Biochemist: What is the starting design, and how does it sit on its target?

The target is a DNA-binding GntR family transcriptional regulator from Kaistiaceae: MKNPKPKDFPQKRRSAVVAARPVPAAAGGAEDASSAEAFKLLRADIISGELAAGARLRFIELQARYGLGTSPLREALSRLAADRLVLQEVNRGFRVPPLSRADFKDIARLRIELERSAIEAAVRSGDEAWEEGVVLAHHRLRRLGRQEAAPEEPAVPEEWEARHRAYHAALIAACPSPWTLHFCAVLHDQFDRYRRAAGRDPVVQIGLSRQHEQLIEAALARDAARAGAVLAEHIADTAEAVLARMDRIETVAAGE

The starting design is a 63-residue minibinder: SEDEELLKFIEDLIDEGGEAYGLDDEAVNVLKKQAKKYLEYFKVKSPEEIKEFMEMVFKFYLE

The two are predicted to dock like this:
């Protein structure tokens, strides 16, 4: 024995008090900021194709690319794996998912179903703040629309991609179902990975600006059925163009 | 009709360019469907402007 002051002393080593010890003061999240930065950079590069579909994601290469440590990169990769923008393989680490025709057809079908439902609900439920958000997002996107008409443009600017995504998000934002909005966002990221790989189809570009105008017109008129129909058509038209190029962008099976 | 004549002009361009640029049947069919859907865009264009636009489209599909 020792002692005691045995472990069964009245306070049990002062431990009988189960009062919560003060939580150590958080240092203010330098690692959280690095993890959030890693997530943003990785997500953007995966969706844009700067990190190639099917490629192995090795920590030494990612550290060199982003100047970030292993811990924030691993945390970011785990978050991306939860949304299936990254595959986590046993004993092999992380990989960018391949591009496949079957996967894209499934993504597109479900995205159309969910986004149609989401925009119809948003148009019925939205208040004046929602309307103002849609108008602002459309205005910001339209200011870049003249660049879309430029022939020979080699790639869609990242600013356009951000404003285009924000406009779609604004249209559905008043949908009262958080689960619907969450899965719409996940499917939109998945869809955009394919759309970015396929490139900007000039024929689809003819209709984009008009469909974006038709969407805001239907939304502000509170015509839920028309908003849903135009959005479904918009996604379907883009999906057809992507499918027409799948032979050019489809990733060969793993190991090649 | 004028719409049918314009559509045929564009479809002939797509068939000719599809063959010249080696486009597969899926790409050709998508282009024809889209051209019909957006015929109003082409109505205000000269034949030369339409040909220039379609050349840009074929180059896109070629990579």
């Amino acid at each position: 024995m020792k002692n005691p002051k045995p472990k069964d002393f009245p306070q049990k080593r002062r431990s009988a008090v189960v009062a919560a010890r003060p939580v150590p003061a958080a240092a203010g999240g330098a690692e959280d900021a690095s993890s959030a930065e890693a997530f943003k950079l990785l997500r953007a590069d995966i969706i844009s194709g700067e990190l190639a579909a099917g490629a192995r994601l090795r920590f030494i290469e990612l550290q060199a690319r982003y100047g970030l440590g292993t811990s924030p990169l691993r945390e970011a990769l785990s978050r991306l794996a939860a949304d299936r923008l990254v595959l986590q393989e046993v004993n092999r680490g992380f990989r960018v998912p391949p591009l496949s025709r079957a996967d894209f057809k499934d993504i597109a079908r479900l995205r159309i179903e969910l986004e149609r439902s989401a925009i119809e609900a948003a148009v019925r439920s939205g208040d004046e703040a929602w309307e103002e958000g849609v108008v602002l997002a459309h205005h910001r996107l339209r200011r870049l629309g003249r660049q879309e008409a430029a022939p020979e443009e080699p790639a869609v600017p990242e600013e356009w991609e951000a404003r285009h995504r924000a406009y779609h998000a604004a249209l559905i934002a008043a949908c009262p179902s958080p689960w619907t909005l969450h899965f719409c966002a996940v499917l939109h990221d998945q869809f955009d990975r394919y759309r970015r790989a396929a490139g900007r189809d000039p024929v689809v570009q003819i209709g984009l600006s008009r469909q974006h105008e038709q969407l805001i017109e239907a939304a502000l008129a509170r015509d839920a059925a028309r908003a849903g129909a135009v959005l479904a058509e918009h996604i379907a038209d883009t999906a057809e163009a992507v499918l027409a190029r799948m032979d050019r962008i489809e990733t060969v099976a793993a190991g090649e | 009709s004028e719409d049918e004549e314009l559509l045929k002009f564009i479809e002939d361009l797509i068939d000719e360019g599809g063959e010249a640029y080696g486009l597969d049947d899926e790409a050709v069919n998508v282009l024809k469907k889209q051209a019909k859907k957006y015929l109003e865009y082409f109505k205000v264009k000269s034949p030369e402007e339409i040909k220039e636009f379609m050349e840009m489209v074929f180059k896109f599909y070629l990579e």

Structural biologist: It has no reliably predicted position on the target. Structures and outcomes alike are computed here, with nothing measured in a laboratory.

Biochemist: Does Phe60Thr, in the binder's third helix, make the association less stable?

Structural biologist: Yes, predicted stability falls. A large aromatic side chain becomes small and polar, but neither version docks clearly enough for contacts to explain the loss.

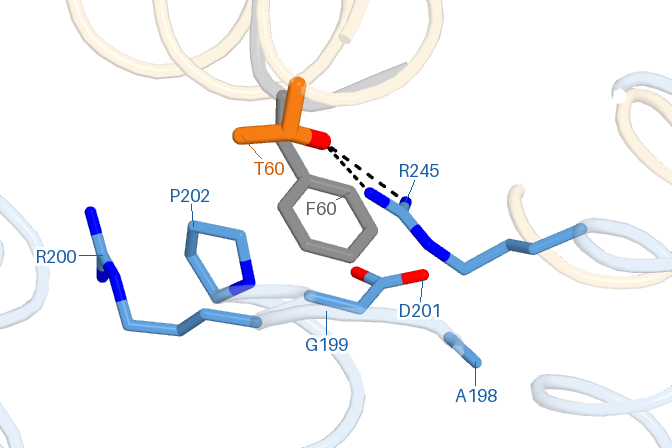
Phe60Thr near target Pro202 and Arg245, with the old side chain gray, the new one orange and target residues blue. Here and below, any dashes link polar atoms that lie close in one sampled model; a bond that most other predictions lack is treated as absent in the text.

Biochemist: How does Phe60Ile affect recognition of the target?

Structural biologist: Modelled recognition suffers. Isoleucine keeps the position hydrophobic without the ring, and the binder's placement stays uncertain.

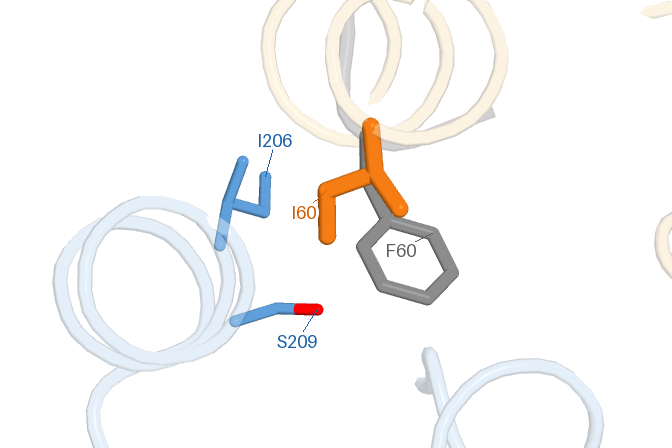
Phe60Ile near target Ile206 and Ser209, with the old binder laid onto the new pose.

Biochemist: What does Phe53Trp, also in the third helix, do to the strength of the complex?

Structural biologist: It is predicted to weaken it. Tryptophan is bulkier, though without a dependable pose I cannot say whether crowding is responsible.

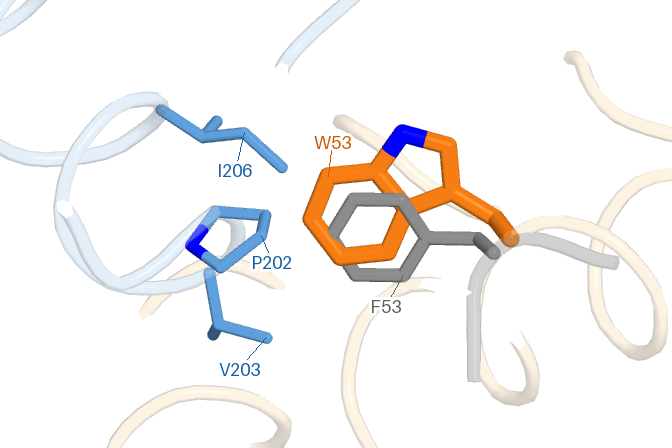
Phe53Trp with target Pro202, Val203 and Ile206.

Biochemist: How would you characterise the impact of Phe60Gln on the bound state?

Structural biologist: The computed bound state is destabilised. A flexible amide replaces the ring, again with no trustworthy contacts to interpret.

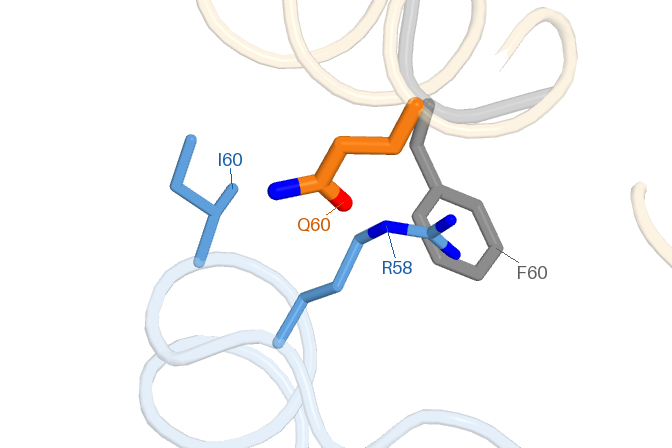
Phe60Gln near target Arg58 and Ile60, with the old binder laid onto the new pose.

Biochemist: Does Phe53Tyr loosen the association?

Structural biologist: Yes, it is expected to. Tyrosine adds only a hydroxyl, and the docking is too uncertain to show why that hurts.

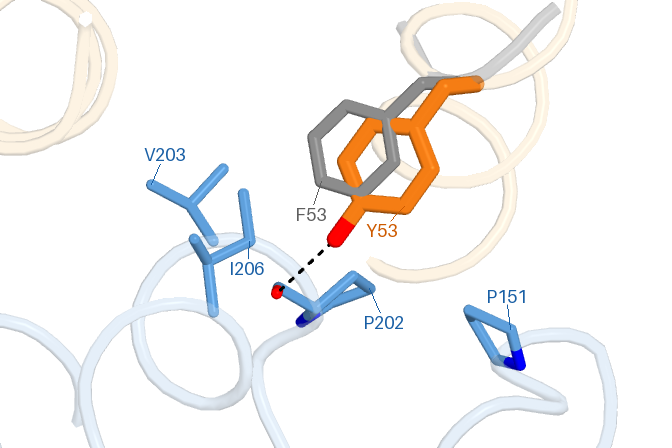
Phe53Tyr with target Pro151, Pro202, Val203 and Ile206.

Biochemist: Could you help me understand what Phe60Val does to recognition?

Structural biologist: Predicted recognition suffers. Valine offers less hydrophobic surface, but no settled pose ties that to the result.

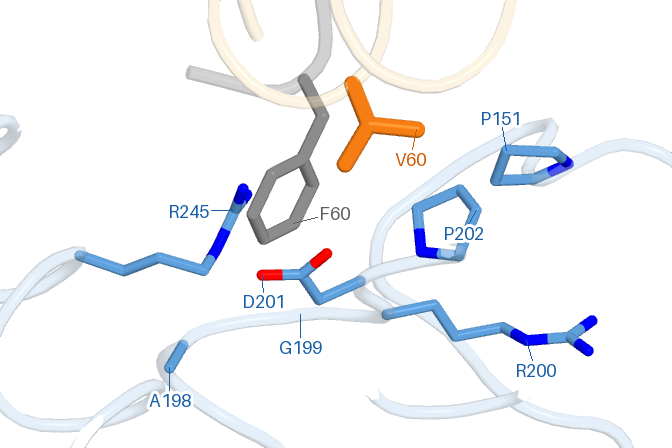
Phe60Val with target Asp201, Pro202 and Arg245.

Biochemist: What does Glu26Pro, in the second helix, do to the complex?

Structural biologist: Nothing notable happens to its predicted strength. Proline removes a charge and restricts the backbone, yet placement remains unresolved. The start is still the best design so far.

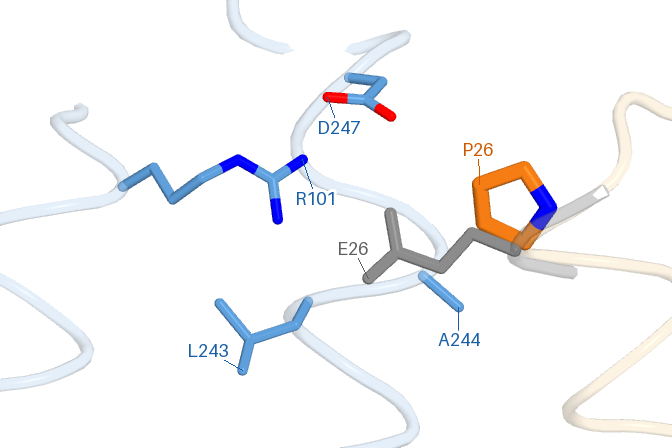
Glu26Pro with target Arg101, Leu243, Ala244 and Asp247.

Biochemist: How does Ala35Val, in that same helix, affect the bound state?

Structural biologist: The modelled bound state is stabilised, and the binder now takes a definite position. Val35 only grazes target Val203, so direct contact explains little. Its extra bulk may instead improve packing within the binder. This swap is carried forward.

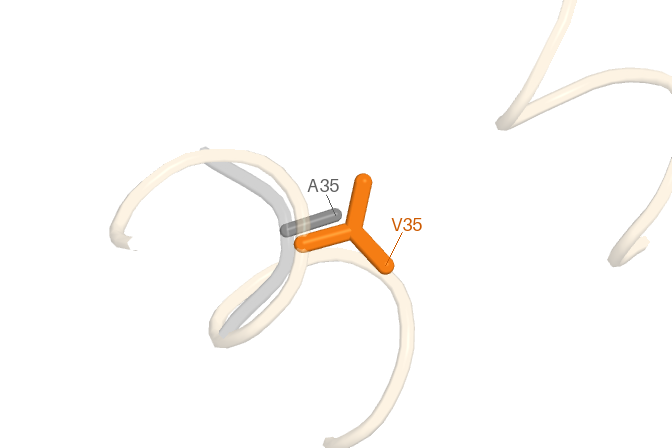
Ala35Val, with no target residue close enough to be drawn.

Biochemist: Does adding Lys37Asn make the association less stable?

Structural biologist: Yes, far less stable in the prediction. From the second helix, Lys37 forms salt bridges with target Glu233 and Asp237. With the shorter, neutral asparagine, the binder can no longer be placed reliably, suggesting that this charge pairing anchors it. Lysine stays.

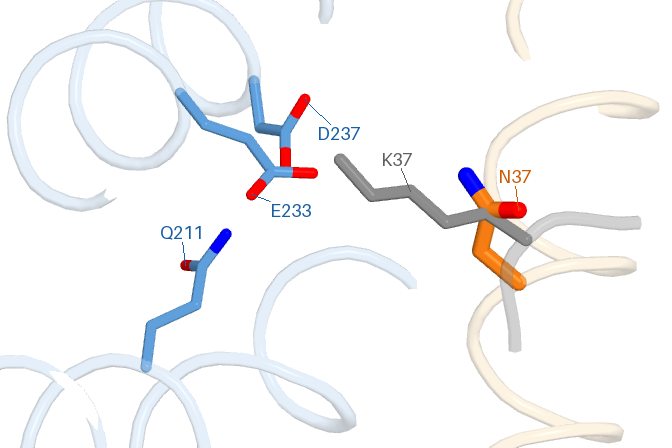
Lys37Asn near target Gln211, Glu233 and Asp237, with the variant laid onto the earlier design's pose.

Biochemist: With Val35 present, how does Phe60Thr affect recognition?

Structural biologist: Predicted recognition improves. Phe60 lies against target residues Gly199 through Pro202 and against Arg245, to which its backbone also hydrogen-bonds. Thr60 keeps the Pro202 contact, bonding to Arg245 through its hydroxyl and to target Arg248 through its backbone.

Elsewhere, binder Gln34 gains packing on target Val203 and binder Tyr41 engages target Pro151 and Glu152, while binder Gln34 and Tyr61 lose hydrogen bonds. Since the same swap hurts the starting design, its benefit probably depends on a binder that is already seated. Thr60 is kept.

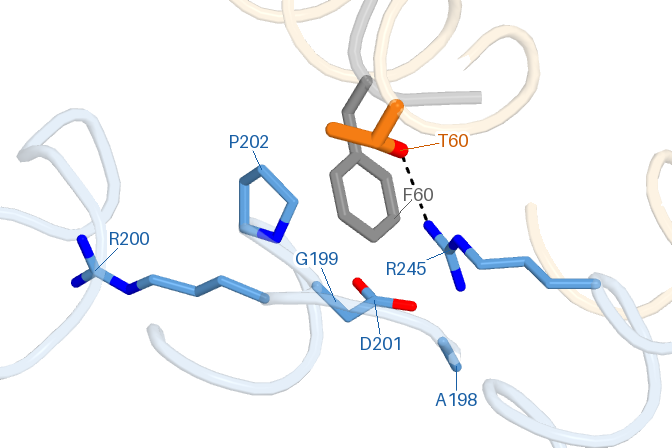
Phe60Thr with target Gly199, Arg200, Asp201, Pro202 and Arg245.

Biochemist: What does the neighbouring swap Tyr61Met do to the strength of the complex?

Structural biologist: It weakens the modelled complex. Both side chains rest on target Ala244 and Arg245, and Met61 adds a backbone hydrogen bond to target Arg248. Binder Ala27 and Gln34 gain contacts too, so the contacts don't account for the decline. Tyrosine stays.

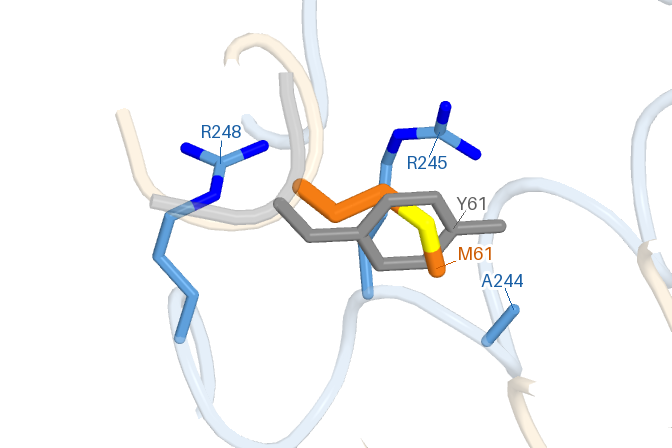
Tyr61Met with target Ala244, Arg245 and Arg248.

Biochemist: How would you describe the bound state after Tyr38Asn, in the second helix?

Structural biologist: It is predicted to be stabilised. Tyr38 covers target Val203, Ile206 and Gly207, whereas Asn38 keeps Ile206 and hydrogen-bonds to target Arg210. A compact amide may suit this border between hydrophobic and charged surface.

Binder Glu26 and Leu31 now touch target Leu243 and Val203, respectively, and binder Tyr61 regains a hydrogen bond to target Asp201. Binder Lys37 loses its packing on target Glu233, and binder Tyr41 leaves target Pro151 and Glu152. Asn38 joins Val35 and Thr60 in the best design so far.

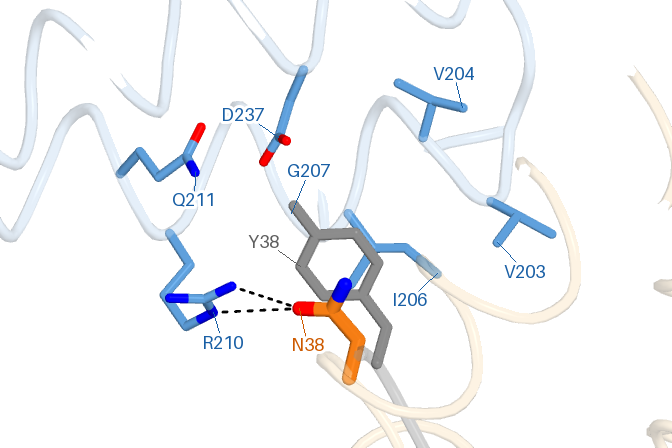
Tyr38Asn with target Val203, Ile206, Gly207 and Arg210.

Biochemist: Does Glu63Gln, at the binder's tail, make the association less stable?

Structural biologist: No, the computed association becomes more stable. The backbone of Glu63 hydrogen-bonds to target Arg248, while Gln63 hardly reaches it, so the contacts offer no explanation. Removing a negative charge from an acidic binder might help. The swap is retained.

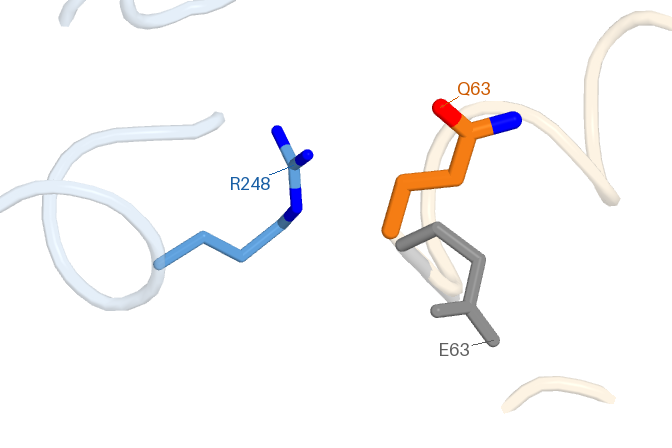
Glu63Gln with target Arg248.

Biochemist: I wonder how Phe53Ser affects recognition.

Structural biologist: Recognition suffers greatly in the prediction. Phe53 nestles against target Pro151, Pro202, Val203 and Ile206. Serine makes no lasting contact, and binder Met56 loses its hold on Pro202 as well. The ring appears to fill a hydrophobic patch that a small polar group cannot, so Phe53 stays.

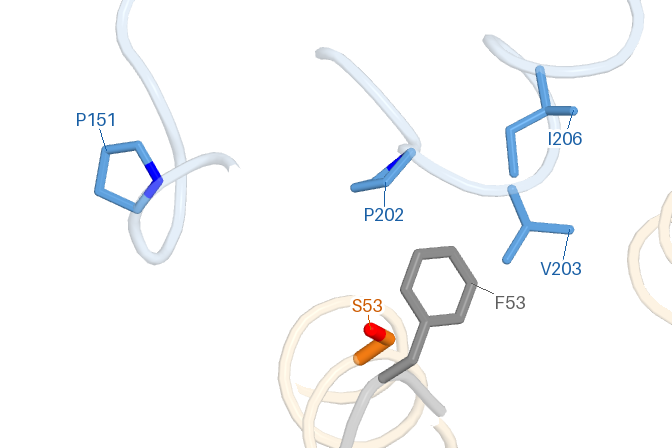
Phe53Ser with target Pro151, Pro202, Val203 and Ile206.

Biochemist: What does Gln34Phe, in the second helix, do to the strength of the complex?

Structural biologist: It is expected to weaken it. Both residues touch target Val204, but phenylalanine also presses on target Asp237. Binder Lys33 gains packing on target Glu240, while binder Glu26 loses target Leu243. A nonpolar ring may be a poor neighbour for a carboxylate, and glutamine is kept.

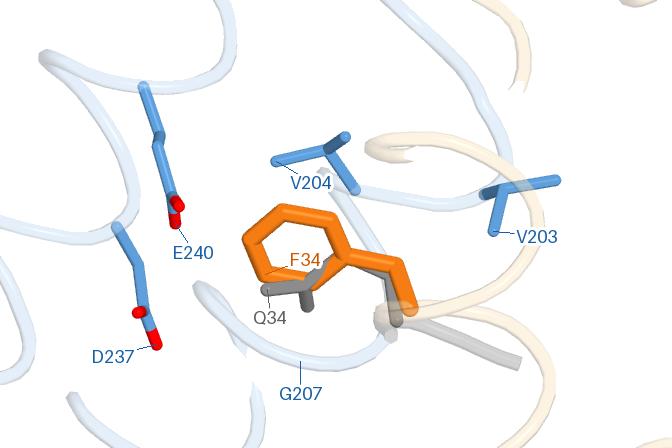
Gln34Phe with target Val204, Asp237 and Glu240.

Biochemist: And what is the impact of the adjacent Lys33Glu on the bound state?

Structural biologist: The modelled bound state is severely destabilised. Lys33 forms a salt bridge with target Glu240, and reversing its charge leaves the binder without a clear position. Attraction presumably turns into repulsion, so lysine remains.

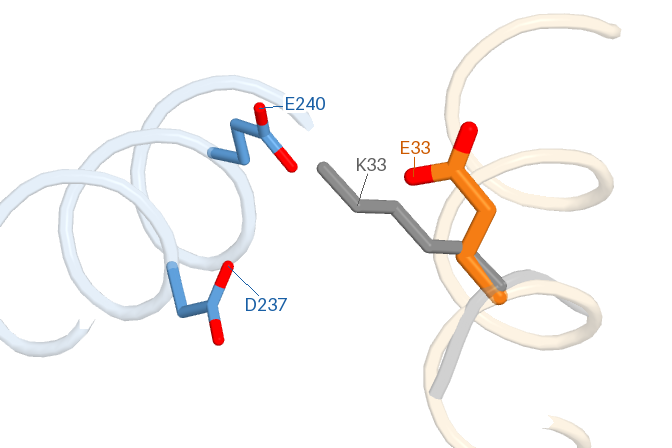
Lys33Glu near target Asp237 and Glu240, with the variant laid onto the earlier design's pose.

Biochemist: Does Tyr41Trp, further along that helix, loosen the association?

Structural biologist: Yes, predicted stability drops. Either ring leans on target Ile206, so the contacts leave this trial unexplained. Tyr41 stays.

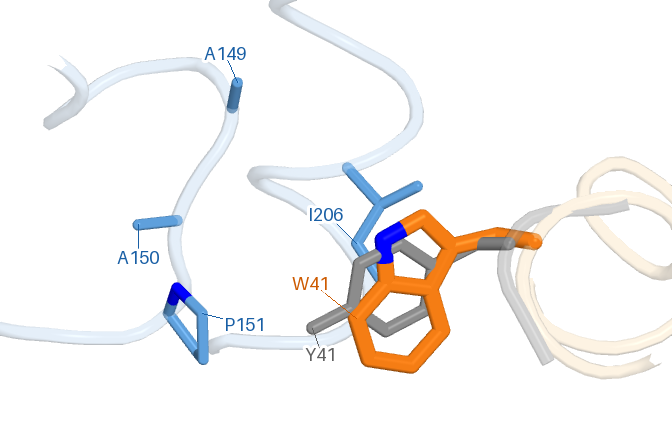
Tyr41Trp with target Ala149, Ala150, Pro151 and Ile206.

Biochemist: How well does the binder recognise the target after Tyr61Asp?

Structural biologist: Far less well, according to the prediction. Tyr61 hydrogen-bonds to target Asp201 and lies against target Arg245. Asp61 forms salt bridges with target Arg245 and Arg248, but brings its negative charge close to Asp201. Binder Thr60 also loses its hydrogen bonds to Arg245, although binder Gln34 gains one to target Asp237. The repulsion and lost bonds probably outweigh the gains, and the swap is dropped.

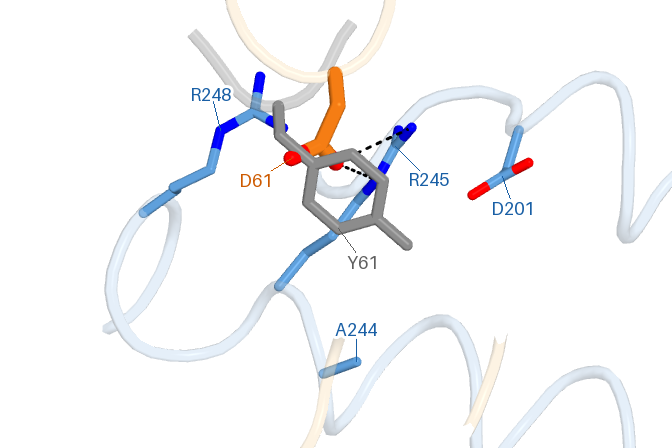
Tyr61Asp with target Asp201, Ala244, Arg245 and Arg248.

Biochemist: Which design ranks best overall?

Structural biologist: The one carrying Ala35Val/Tyr38Asn/Phe60Thr/Glu63Gln: SEDEELLKFIEDLIDEGGEAYGLDDEAVNVLKKQVKKNLEYFKVKSPEEIKEFMEMVFKTYLQ

Its predicted binding is far better than the start's, with a confidently modelled interface built on its second and third helices.

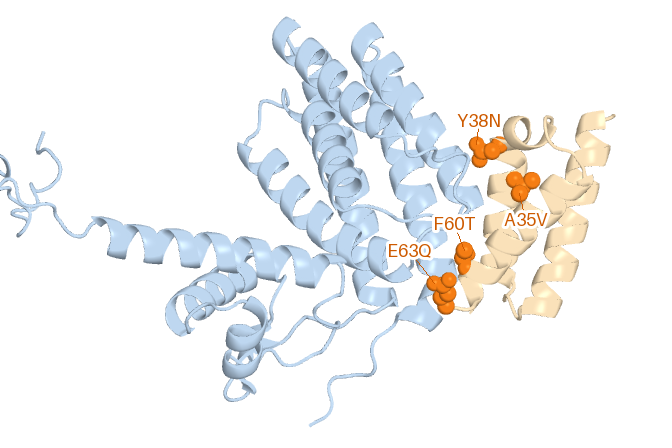
The final complex, with the target pale blue, the binder pale orange and side chains that differ from the start as orange spheres.

Biochemist: So what does this target want from a binder?

Structural biologist: The predictions favor a hydrophobic centre with well-matched polar edges. Binder Phe53, alongside Leu31, Met54, Met56 and Val57, covers the target patch around Pro202 and Val203. Lysines at binder positions 33 and 37 pair with the target's acidic Glu233, Asp237 and Glu240.

Small hydrogen-bonding residues are favored at binder positions 38 and 60, facing target Arg210 and Arg245, although threonine at 60 helps only once valine occupies 35. The predictions also prefer glutamine at 34 and 63 and tyrosine at 41 and 61.

They argue against removing either lysine's positive charge, shrinking Phe53 to serine, or placing an acid at 61 beside target Asp201. Extra bulk at 34 or 41 is also disfavored, as are larger rings at 53, at least in the starting design.